A phenylalanine sits on a helix of Holliday junction resolvase, lending its aromatic ring to a patch of valine, leucine and methionine side chains. A strand and several aspartates lie nearby. This patch is the target site for a 65-residue minibinder.

Target sequence: MTTAIETRYAGCHFRSRIEARWAVLFDHLGVGWEYEPQGFVLPSGPYLPDFRLDLGDGVWWEVKGKHPTLEERAALFDLVLETGIVGYIAWGGIPRDFTEESRISDAMGNRVRWFVTSRSVGWTPEDFDHAGVDHPRLFEAYTAARSARFDSAAA

Starting binder: MIRFKVKEFMPMDDGTARALLEDEDGRKWRGTVVIDGDITQDELEDLINREAAADSPKLTYERIR

Backbone model:
């Protein structure tokens, strides 16, 4: 029988495995998160964010399979203006390590990288002339998220 | 006189930019300002603060929270 595979992790039922892998990554970085916490009616239409992260005043985190379209970026920006909470889109899955080109951007399309220290987690612009931090916590989080196995319910 | 930092912005096809703004007290605002062509974030911040100081009709802004 071919069915959609429900992905379970941390008491949540994710619509996709890539979303669950991001939740694993957040847990390994010690970042609080809520999956699909609430819907909004925005100028661009109804919108249900994938994650809200518990960093600073909050961060919206959107997961896509492919590079976001202009329409997807505009919708994220409507959410940012509605809530006052910044947002990022991550696409193409969890990176293997820091040598991959960043696949995280804000609504403007500016790419960012994780910036991780022993005590903090955040992001830095990819195009700044400074080395991205290749901290062991980040590599371990990437590894955990990429290698995670999830329960599935075959019907 | 309100002094803003631009947190994020998006240029629009109609000659304006929409922006997430933060004041000195950390309060968030949404703004729209008339722009003239391509603009950097630093240039937009300078523009928005000039237009706000002048009470210019080219800028509108309102509290988010």
């Amino acid at each position: 029988m071919t069915t959609a595979i429900e992905t379970r992790y941390a008491g949540c039922h994710f619509r996709s495995r890539i979303e669950a892998r991001w939740a694993v990554l957040f847990d390994h970085l010690g970042v609080g998160w809520e999956y699909e916490p609430q819907g909004f009616v925005l100028p661009s239409g109804p919108y249900l964010p994938d994650f809200r992260l518990d960093l600073g005043d909050g961060v919206w985190w959107e997961v896509k399979g492919k590079h976001p379209t202009l329409e997807e970026r505009a919708a994220l920006f409507d959410l940012v203006l509605e809530t006052g909470i910044v947002g990022y889109i991550a696409w193409g899955g969890i990176p293997r390590d820091f040598t991959e080109e960043s696949r995280i951007s804000d609504a403007m399309g500016n790419r960012v990288r994780w910036f991780v220290t022993s005590r903090s987690v955040g992001w830095t612009p990819e195009d700044f002339d400074h080395a991205g931090v290749d901290h062991p916590r980040l590599f371990e989080a990437y590894t955990a998220a990429r290698s995670a196995r999830f329960d599935s319910a075959a019907a | 006189m309100i002094r803003f930092k631009v947190k994020e912005f998006m240029p629009m096809d109609d000659g304006t930019a929409r922006a997430l703004l933060e004041d000195e007290d950390g309060r968030k605002w949404r703004g729209t300002v008339v722009i003239d062509g391509d603009i950097t974030q630093d240039e937009l911040e300078d523009l928005i603060n000039r237009e706000a100081a002048a009470d210019s009709p080219k800028l509108t802004y309102e509290r988010i929270r």

All structures and binding effects described here are computed predictions, and none has been measured in an experiment.

The binder meets the target with three strands and its C-terminal loop. Each variant mutates the best binder so far, called the baseline, and is compared with it.

## Phe9Trp, Arg18Lys and Arg65Ser

Binder Phe9 rests on target Met108, Arg18 pairs with target Asp78 and touches Leu81, and Arg65 hydrogen-bonds to the target's Thr83 backbone. What happens with Phe9Trp, Arg18Lys and Arg65Ser?

Predicted affinity is higher, and all three are kept. Trp9 stays on Met108, Lys18 trades the salt bridge for packing across target Phe77 and Leu81, and Ser65 has no steady partner. Binder Pro11 now reaches Met108, while Glu8 gains target Val80 and a hydrogen bond to the Gly87 backbone. These gains may outweigh the lost polar contacts.

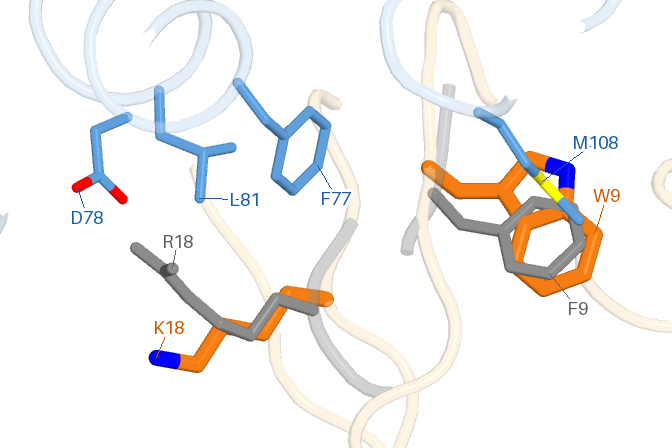
Arg18Lys and Phe9Trp, old side chains gray and new ones orange, with target Phe77, Asp78, Leu81 and Met108 in blue. In every panel, a dashed line is a polar contact in that particular model; the text counts only contacts that most of the models share.

## Glu8Met and Lys28Asp

Binder Glu8 touches target Val80 and Val86 and bonds to Gly87, while Lys28 pairs with target Asp57 and touches Gly84. How do Glu8Met and Lys28Asp fare?

The pair is computed to be unfavorable. The binder shifts, placing Met8 on target Phe77, Val80 and Met108, and its Trp9 and Pro11 lose Met108. Asp28 has no lasting contact. New interactions, including a salt bridge from Lys18 to target Asp78, apparently cannot repay the losses.

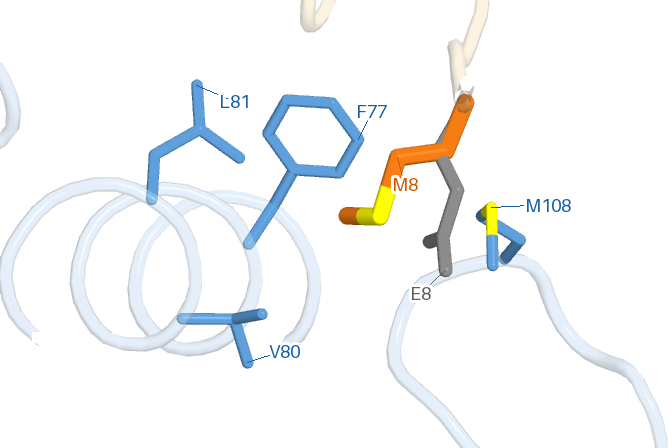
Glu8Met near target Phe77, Val80 and Met108, with the old binder overlaid on the new pose.

## Met10Trp and Glu22Arg

Binder Met10 nestles among target Phe77, Ala107 and Met108, and Glu22 lies near the like-charged target Asp57. What do Met10Trp and Glu22Arg bring?

Predicted affinity is far lower, and no reliable complex emerges. Arginine should suit a neighboring aspartate, so one guess is that rigid tryptophan cannot fit where flexible methionine does.

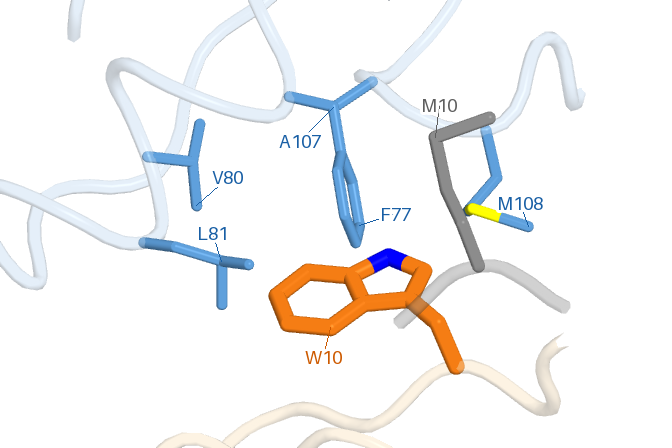
Met10Trp with target Phe77, Ala107 and Met108.

## Trp9Val and Leu20His

Binder Trp9 covers target Met108, and Leu20 lies against target Val80 and Gly84. Where do Trp9Val and Leu20His lead?

They lead to much lower predicted affinity, with the binder's placement uncertain. Valine offers less surface and histidine brings polarity to a nonpolar contact, so either could be responsible.

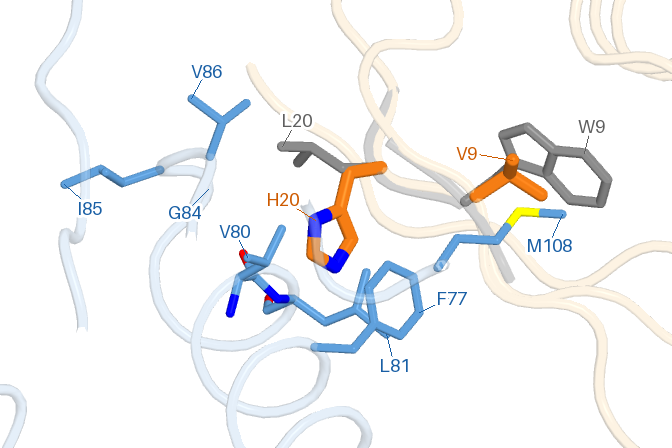
Leu20His and Trp9Val on the baseline pose, with target Val80, Gly84 and Met108.

## Lys7Phe and Ile64Asn

Binder Lys7, on the first strand, has no steady partner, while Ile64 in the terminal loop touches target Thr83 and Gly84. What follows from Lys7Phe and Ile64Asn?

This variant is computed to be strongly unfavorable and has no dependable binding geometry. Losing isoleucine's nonpolar packing is a plausible cause, though the new ring could also contribute.

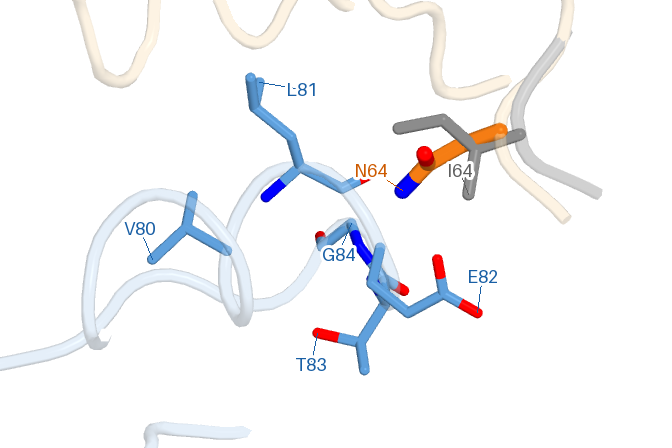
Ile64Asn on the baseline pose, beside target Thr83 and Gly84.

## Lys7Leu and Lys18Gln

Binder Lys7 still lacks a partner, and Lys18, on the second strand, lies across target Phe77 and Leu81. How does the binder respond to Lys7Leu and Lys18Gln?

Its predicted affinity is higher, making this the baseline. Leu7 grazes target Val86, and Gln18 retains both of lysine's contacts. Uncharged side chains may be easier to bury against this nonpolar surface.

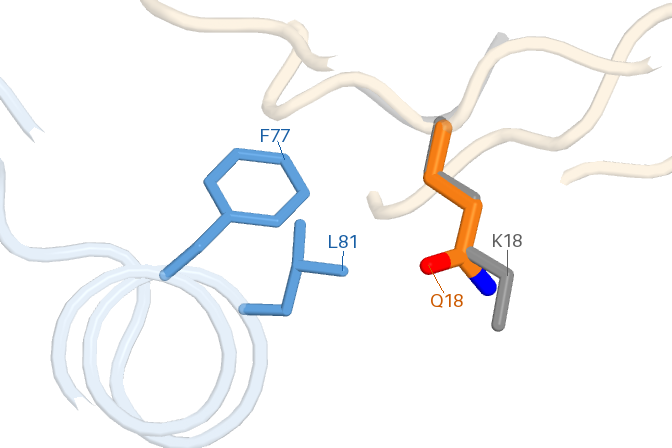
Lys18Gln with target Phe77 and Leu81.

## Met10Ile and Pro11Ile

Binder Met10 and Pro11 both touch target Met108, with Met10 also reaching Phe77 and Ala107. What comes of Met10Ile and Pro11Ile?

Predicted affinity is much lower, and the binder cannot be placed with confidence. Both positions stay nonpolar, which points to shape: isoleucine has neither methionine's reach nor proline's backbone constraint.

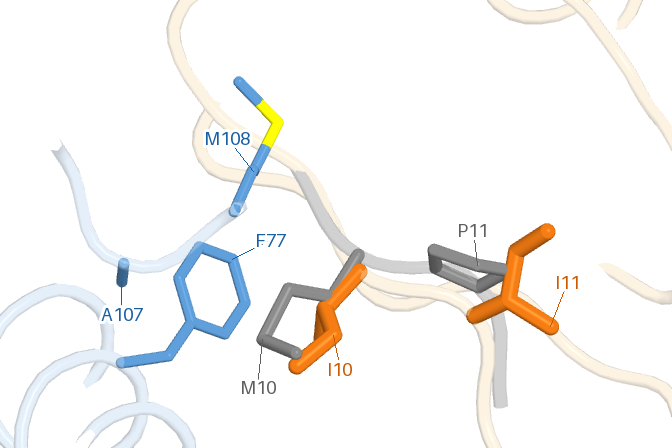
Met10Ile and Pro11Ile with target Phe77, Ala107 and Met108.

## Trp9Leu and Arg30His

Binder Trp9 leans on target Met108, and Arg30, on the third strand, hydrogen-bonds to the target's Leu81 backbone. What is the effect of Trp9Leu and Arg30His?

Together they are computed to be highly unfavorable, leaving the interface unresolved. Histidine may be too short for that hydrogen bond, and leucine lacks the aromatic face that suits methionine.

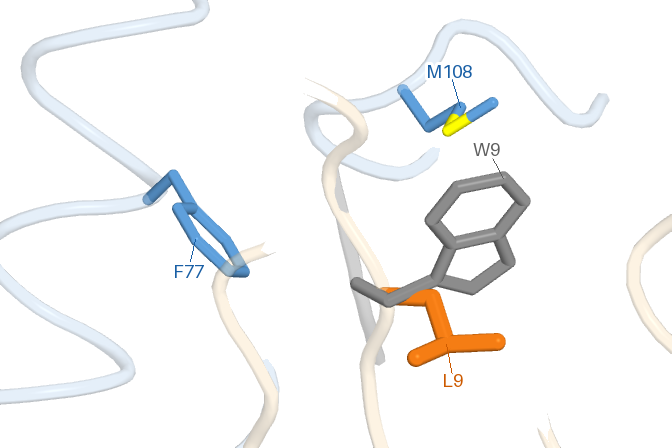
Trp9Leu on the baseline pose, with target Phe77 and Met108.

## Glu8Ala and Ser65Arg

Binder Glu8 touches target Val80 and Val86 and bonds to Gly87, close to the negative Asp106. Ser65 has no steady contact. How do Glu8Ala and Ser65Arg compare?

Predicted affinity is higher, so both are carried forward. Ala8 only brushes target Phe77 and Val80, and Arg65 skims target Thr83. Binder Lys28 and Ile64 lose their contacts with target Gly84 and Thr83, respectively. Packing does not explain the gain, but relief from repulsion by Asp106 might.

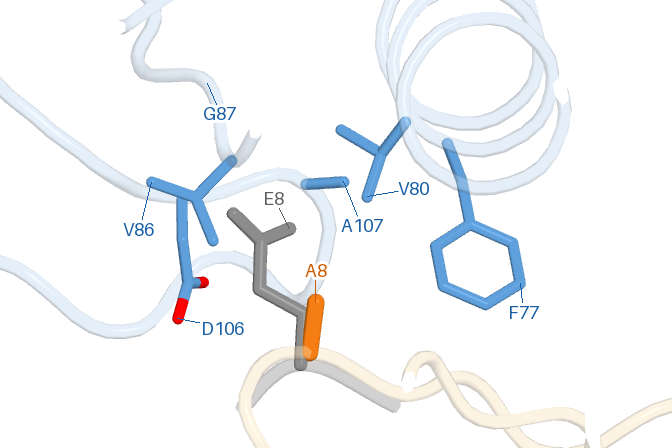
Glu8Ala with target Phe77, Val80, Gly87 and Asp106.

## Leu20Trp and Ile64Met

Binder Leu20 and Ile64 share target Gly84, and Leu20 also meets target Val80. What happens with Leu20Trp and Ile64Met?

Predicted affinity is far lower, with no trustworthy arrangement of the two proteins. Glycine lets a partner approach the backbone closely, and a bulky tryptophan could spoil that fit.

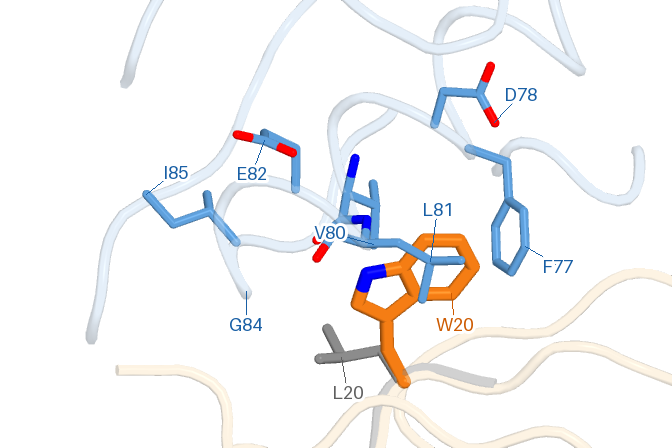
Leu20Trp on the baseline pose, with target Val80, Leu81 and Gly84.

## Leu20Lys and Arg65Met

Binder Leu20 sits against target Val80 and Gly84, while Arg65 lightly touches target Thr83. How do Leu20Lys and Arg65Met turn out?

The combination is computed to be very unfavorable, and its docking is uncertain. Burying lysine's charge seems a likelier cost than changing a glancing terminal contact.

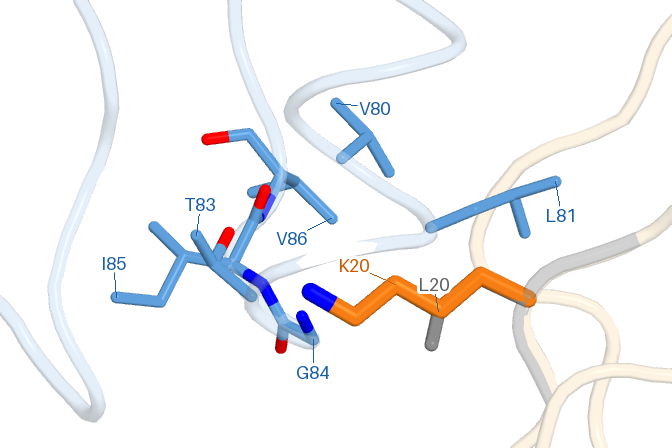
Leu20Lys on the baseline pose, with target Val80, Thr83 and Gly84.

## Trp9Phe and Pro11Ile

Binder Trp9 and Pro11 both press against target Met108. What do Trp9Phe and Pro11Ile do there?

They give much lower predicted affinity. Phe9 still touches Met108, but Ile11 has no stable contact, and the binder's unchanged Met10 loses Met108 too. This suggests that positions 9 to 11 grip the target methionine as a unit, perhaps shaped by proline.

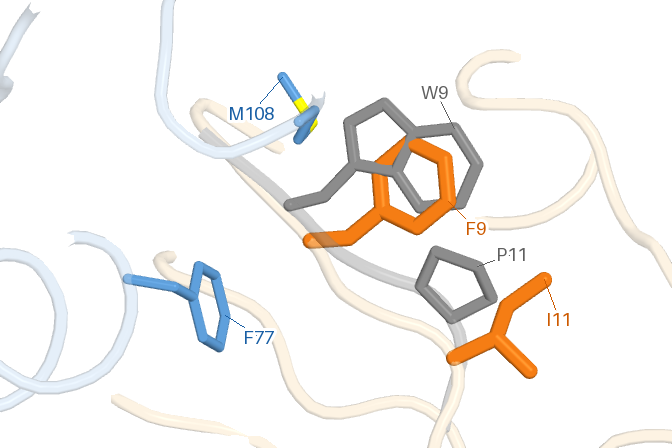
Trp9Phe and Pro11Ile with target Phe77 and Met108.

## Gln18Lys and Arg30Leu

Binder Gln18 spans target Phe77 and Leu81, and Arg30 bonds to that leucine's backbone. Where do Gln18Lys and Arg30Leu leave the design?

Its predicted affinity is far lower, and no clear binding mode appears. Earlier baselines accommodate Lys18, so suspicion falls on Leu30, whose side chain cannot donate a hydrogen bond, though it is not tested alone.

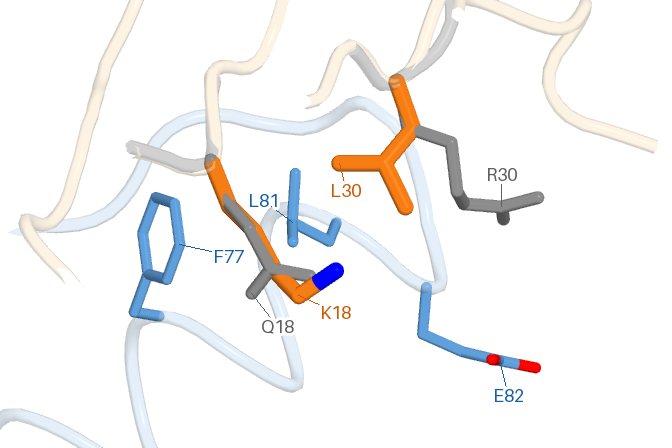
Gln18Lys and Arg30Leu on the baseline pose, with target Phe77, Leu81 and Glu82.

## Leu20Arg and Ile64Arg

Binder Leu20 contacts target Val80 and, along with Ile64, target Gly84. What results from Leu20Arg and Ile64Arg?

This pair is computed to be strongly unfavorable, without a reliable structure for the complex. Two large, charged side chains would probably crowd the spot and shed water at considerable cost.

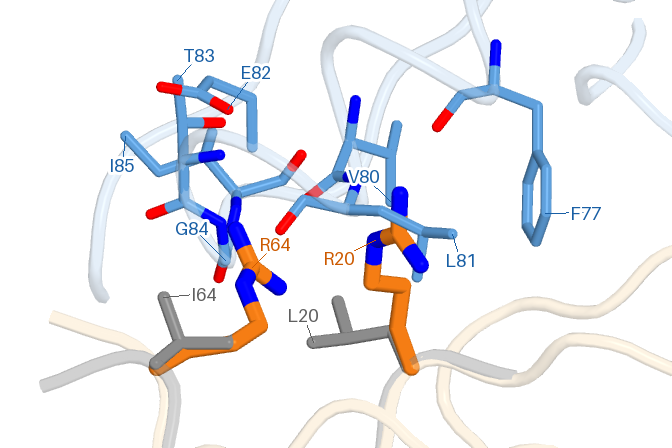
Leu20Arg and Ile64Arg on the baseline pose, with target Val80, Thr83 and Gly84.

## Leu7Pro and Leu20Val

Binder Leu7 just reaches target Val86, while Leu20 rests on target Val80 and Gly84. How do Leu7Pro and Leu20Val perform?

Predicted affinity is much lower, and the binder's position is in doubt. Proline may disrupt the first strand, and valine may fall short of the surface that leucine reaches.

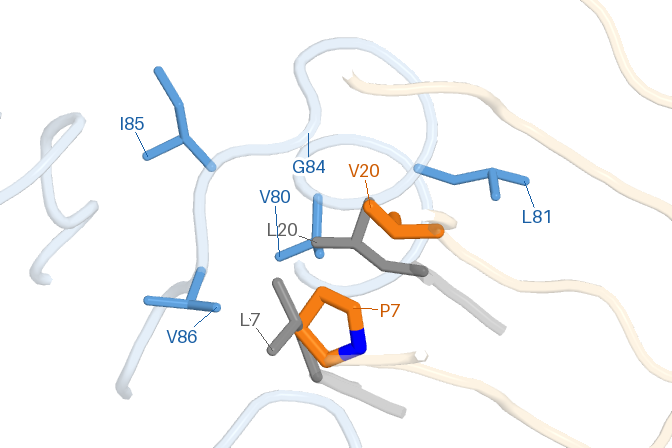
Leu20Val and Leu7Pro with target Val80, Gly84 and Val86.

## Gln18Tyr and Leu20Ser

Along the binder's second strand, Gln18 meets target Phe77 and Leu81, and Leu20 meets target Val80 and Gly84. What about Gln18Tyr with Leu20Ser?

The variant is computed to be highly unfavorable, with no convincing placement on the target. Small, polar serine probably leaves the nonpolar patch poorly covered, while tyrosine's effect cannot be separated out.

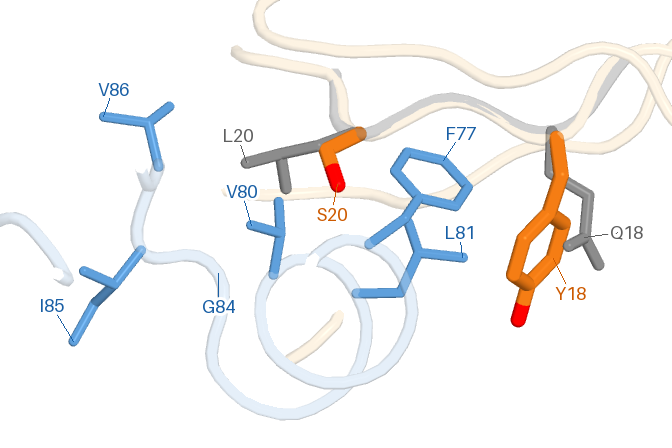
Gln18Tyr and Leu20Ser on the baseline pose, with target Phe77, Val80, Leu81 and Gly84.

## Ala8Gln and Asp36Pro

Binder Ala8 makes faint contact with target Phe77 and Val80, and Asp36 sits in a binder loop with no steady target partner. What do Ala8Gln and Asp36Pro change?

Predicted affinity is far higher, and both are kept. Gln8 lies against target Val86 and hydrogen-bonds to the Gly87 backbone. Binder Leu7 settles onto Val86, and Ile64 regains target Thr83. Glutamine plausibly supplies glutamate's hydrogen bond without its charge near target Asp106. Pro36 has no steady target contact but might stiffen its loop, so neither mutation can take sole credit.

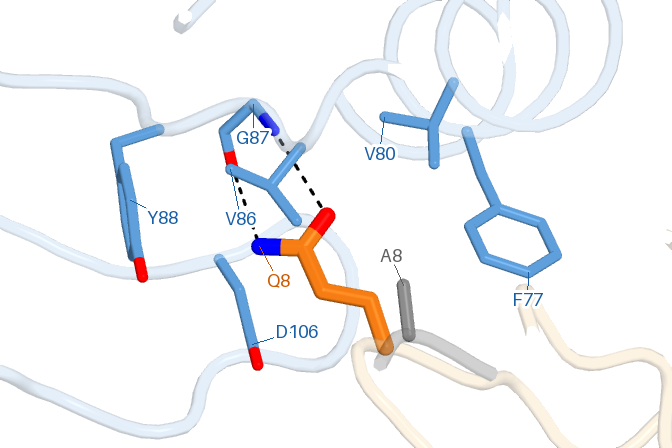
Ala8Gln with target Val86, Gly87 and Asp106.

## What this target wants

That variant is the best overall, with far higher predicted affinity than the start. It carries Lys7Leu, Glu8Gln, Phe9Trp, Arg18Gln and Asp36Pro.

Final binder: MIRFKVLQWMPMDDGTAQALLEDEDGRKWRGTVVIPGDITQDELEDLINREAAADSPKLTYERIR

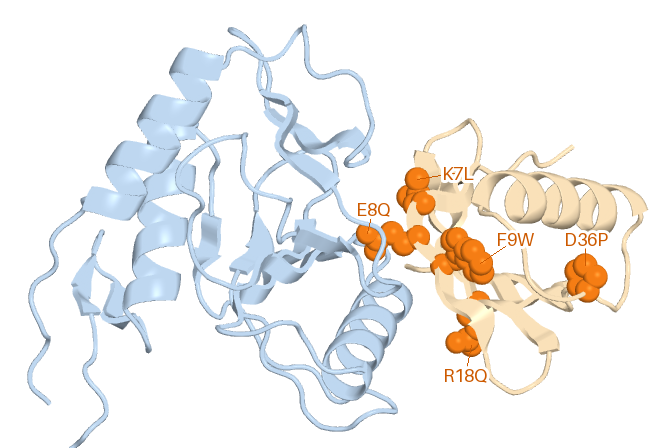
The final complex, target pale blue and binder pale orange, with side chains that differ from the start as orange spheres.

Because mutations always come in groups, preferences at single positions are inferences. On the binder's first strand, the predictions favor aromatic Trp9, flexible Met10 and rigid Pro11 around target Met108, with Met10 also reaching target Phe77 and Ala107. Next to them, they favor nonpolar Leu7 on target Val86 and a neutral hydrogen-bonding side chain, Gln8, facing the target's Gly87 backbone.

Against the target helix and the loop after it, they favor medium-sized nonpolar side chains: Leu20 on target Val80 and Gly84, and Ile64 on target Thr83 and Gly84. Uncharged Gln18 covers target Phe77 and Leu81. Long, basic side chains complete the interface, with Arg30 bonding to the target's Leu81 backbone and Lys28 pairing with target Asp57.

The predictions argue most consistently against replacing binder Leu20, since every variant that does so has far lower predicted affinity, whether the substitute is larger, smaller, polar or charged. They also favor avoiding negative charge at binder positions 8 and 28, shorter side chains at 30, substitutes for Ile64, and any reshaping of Trp9, Met10 and Pro11.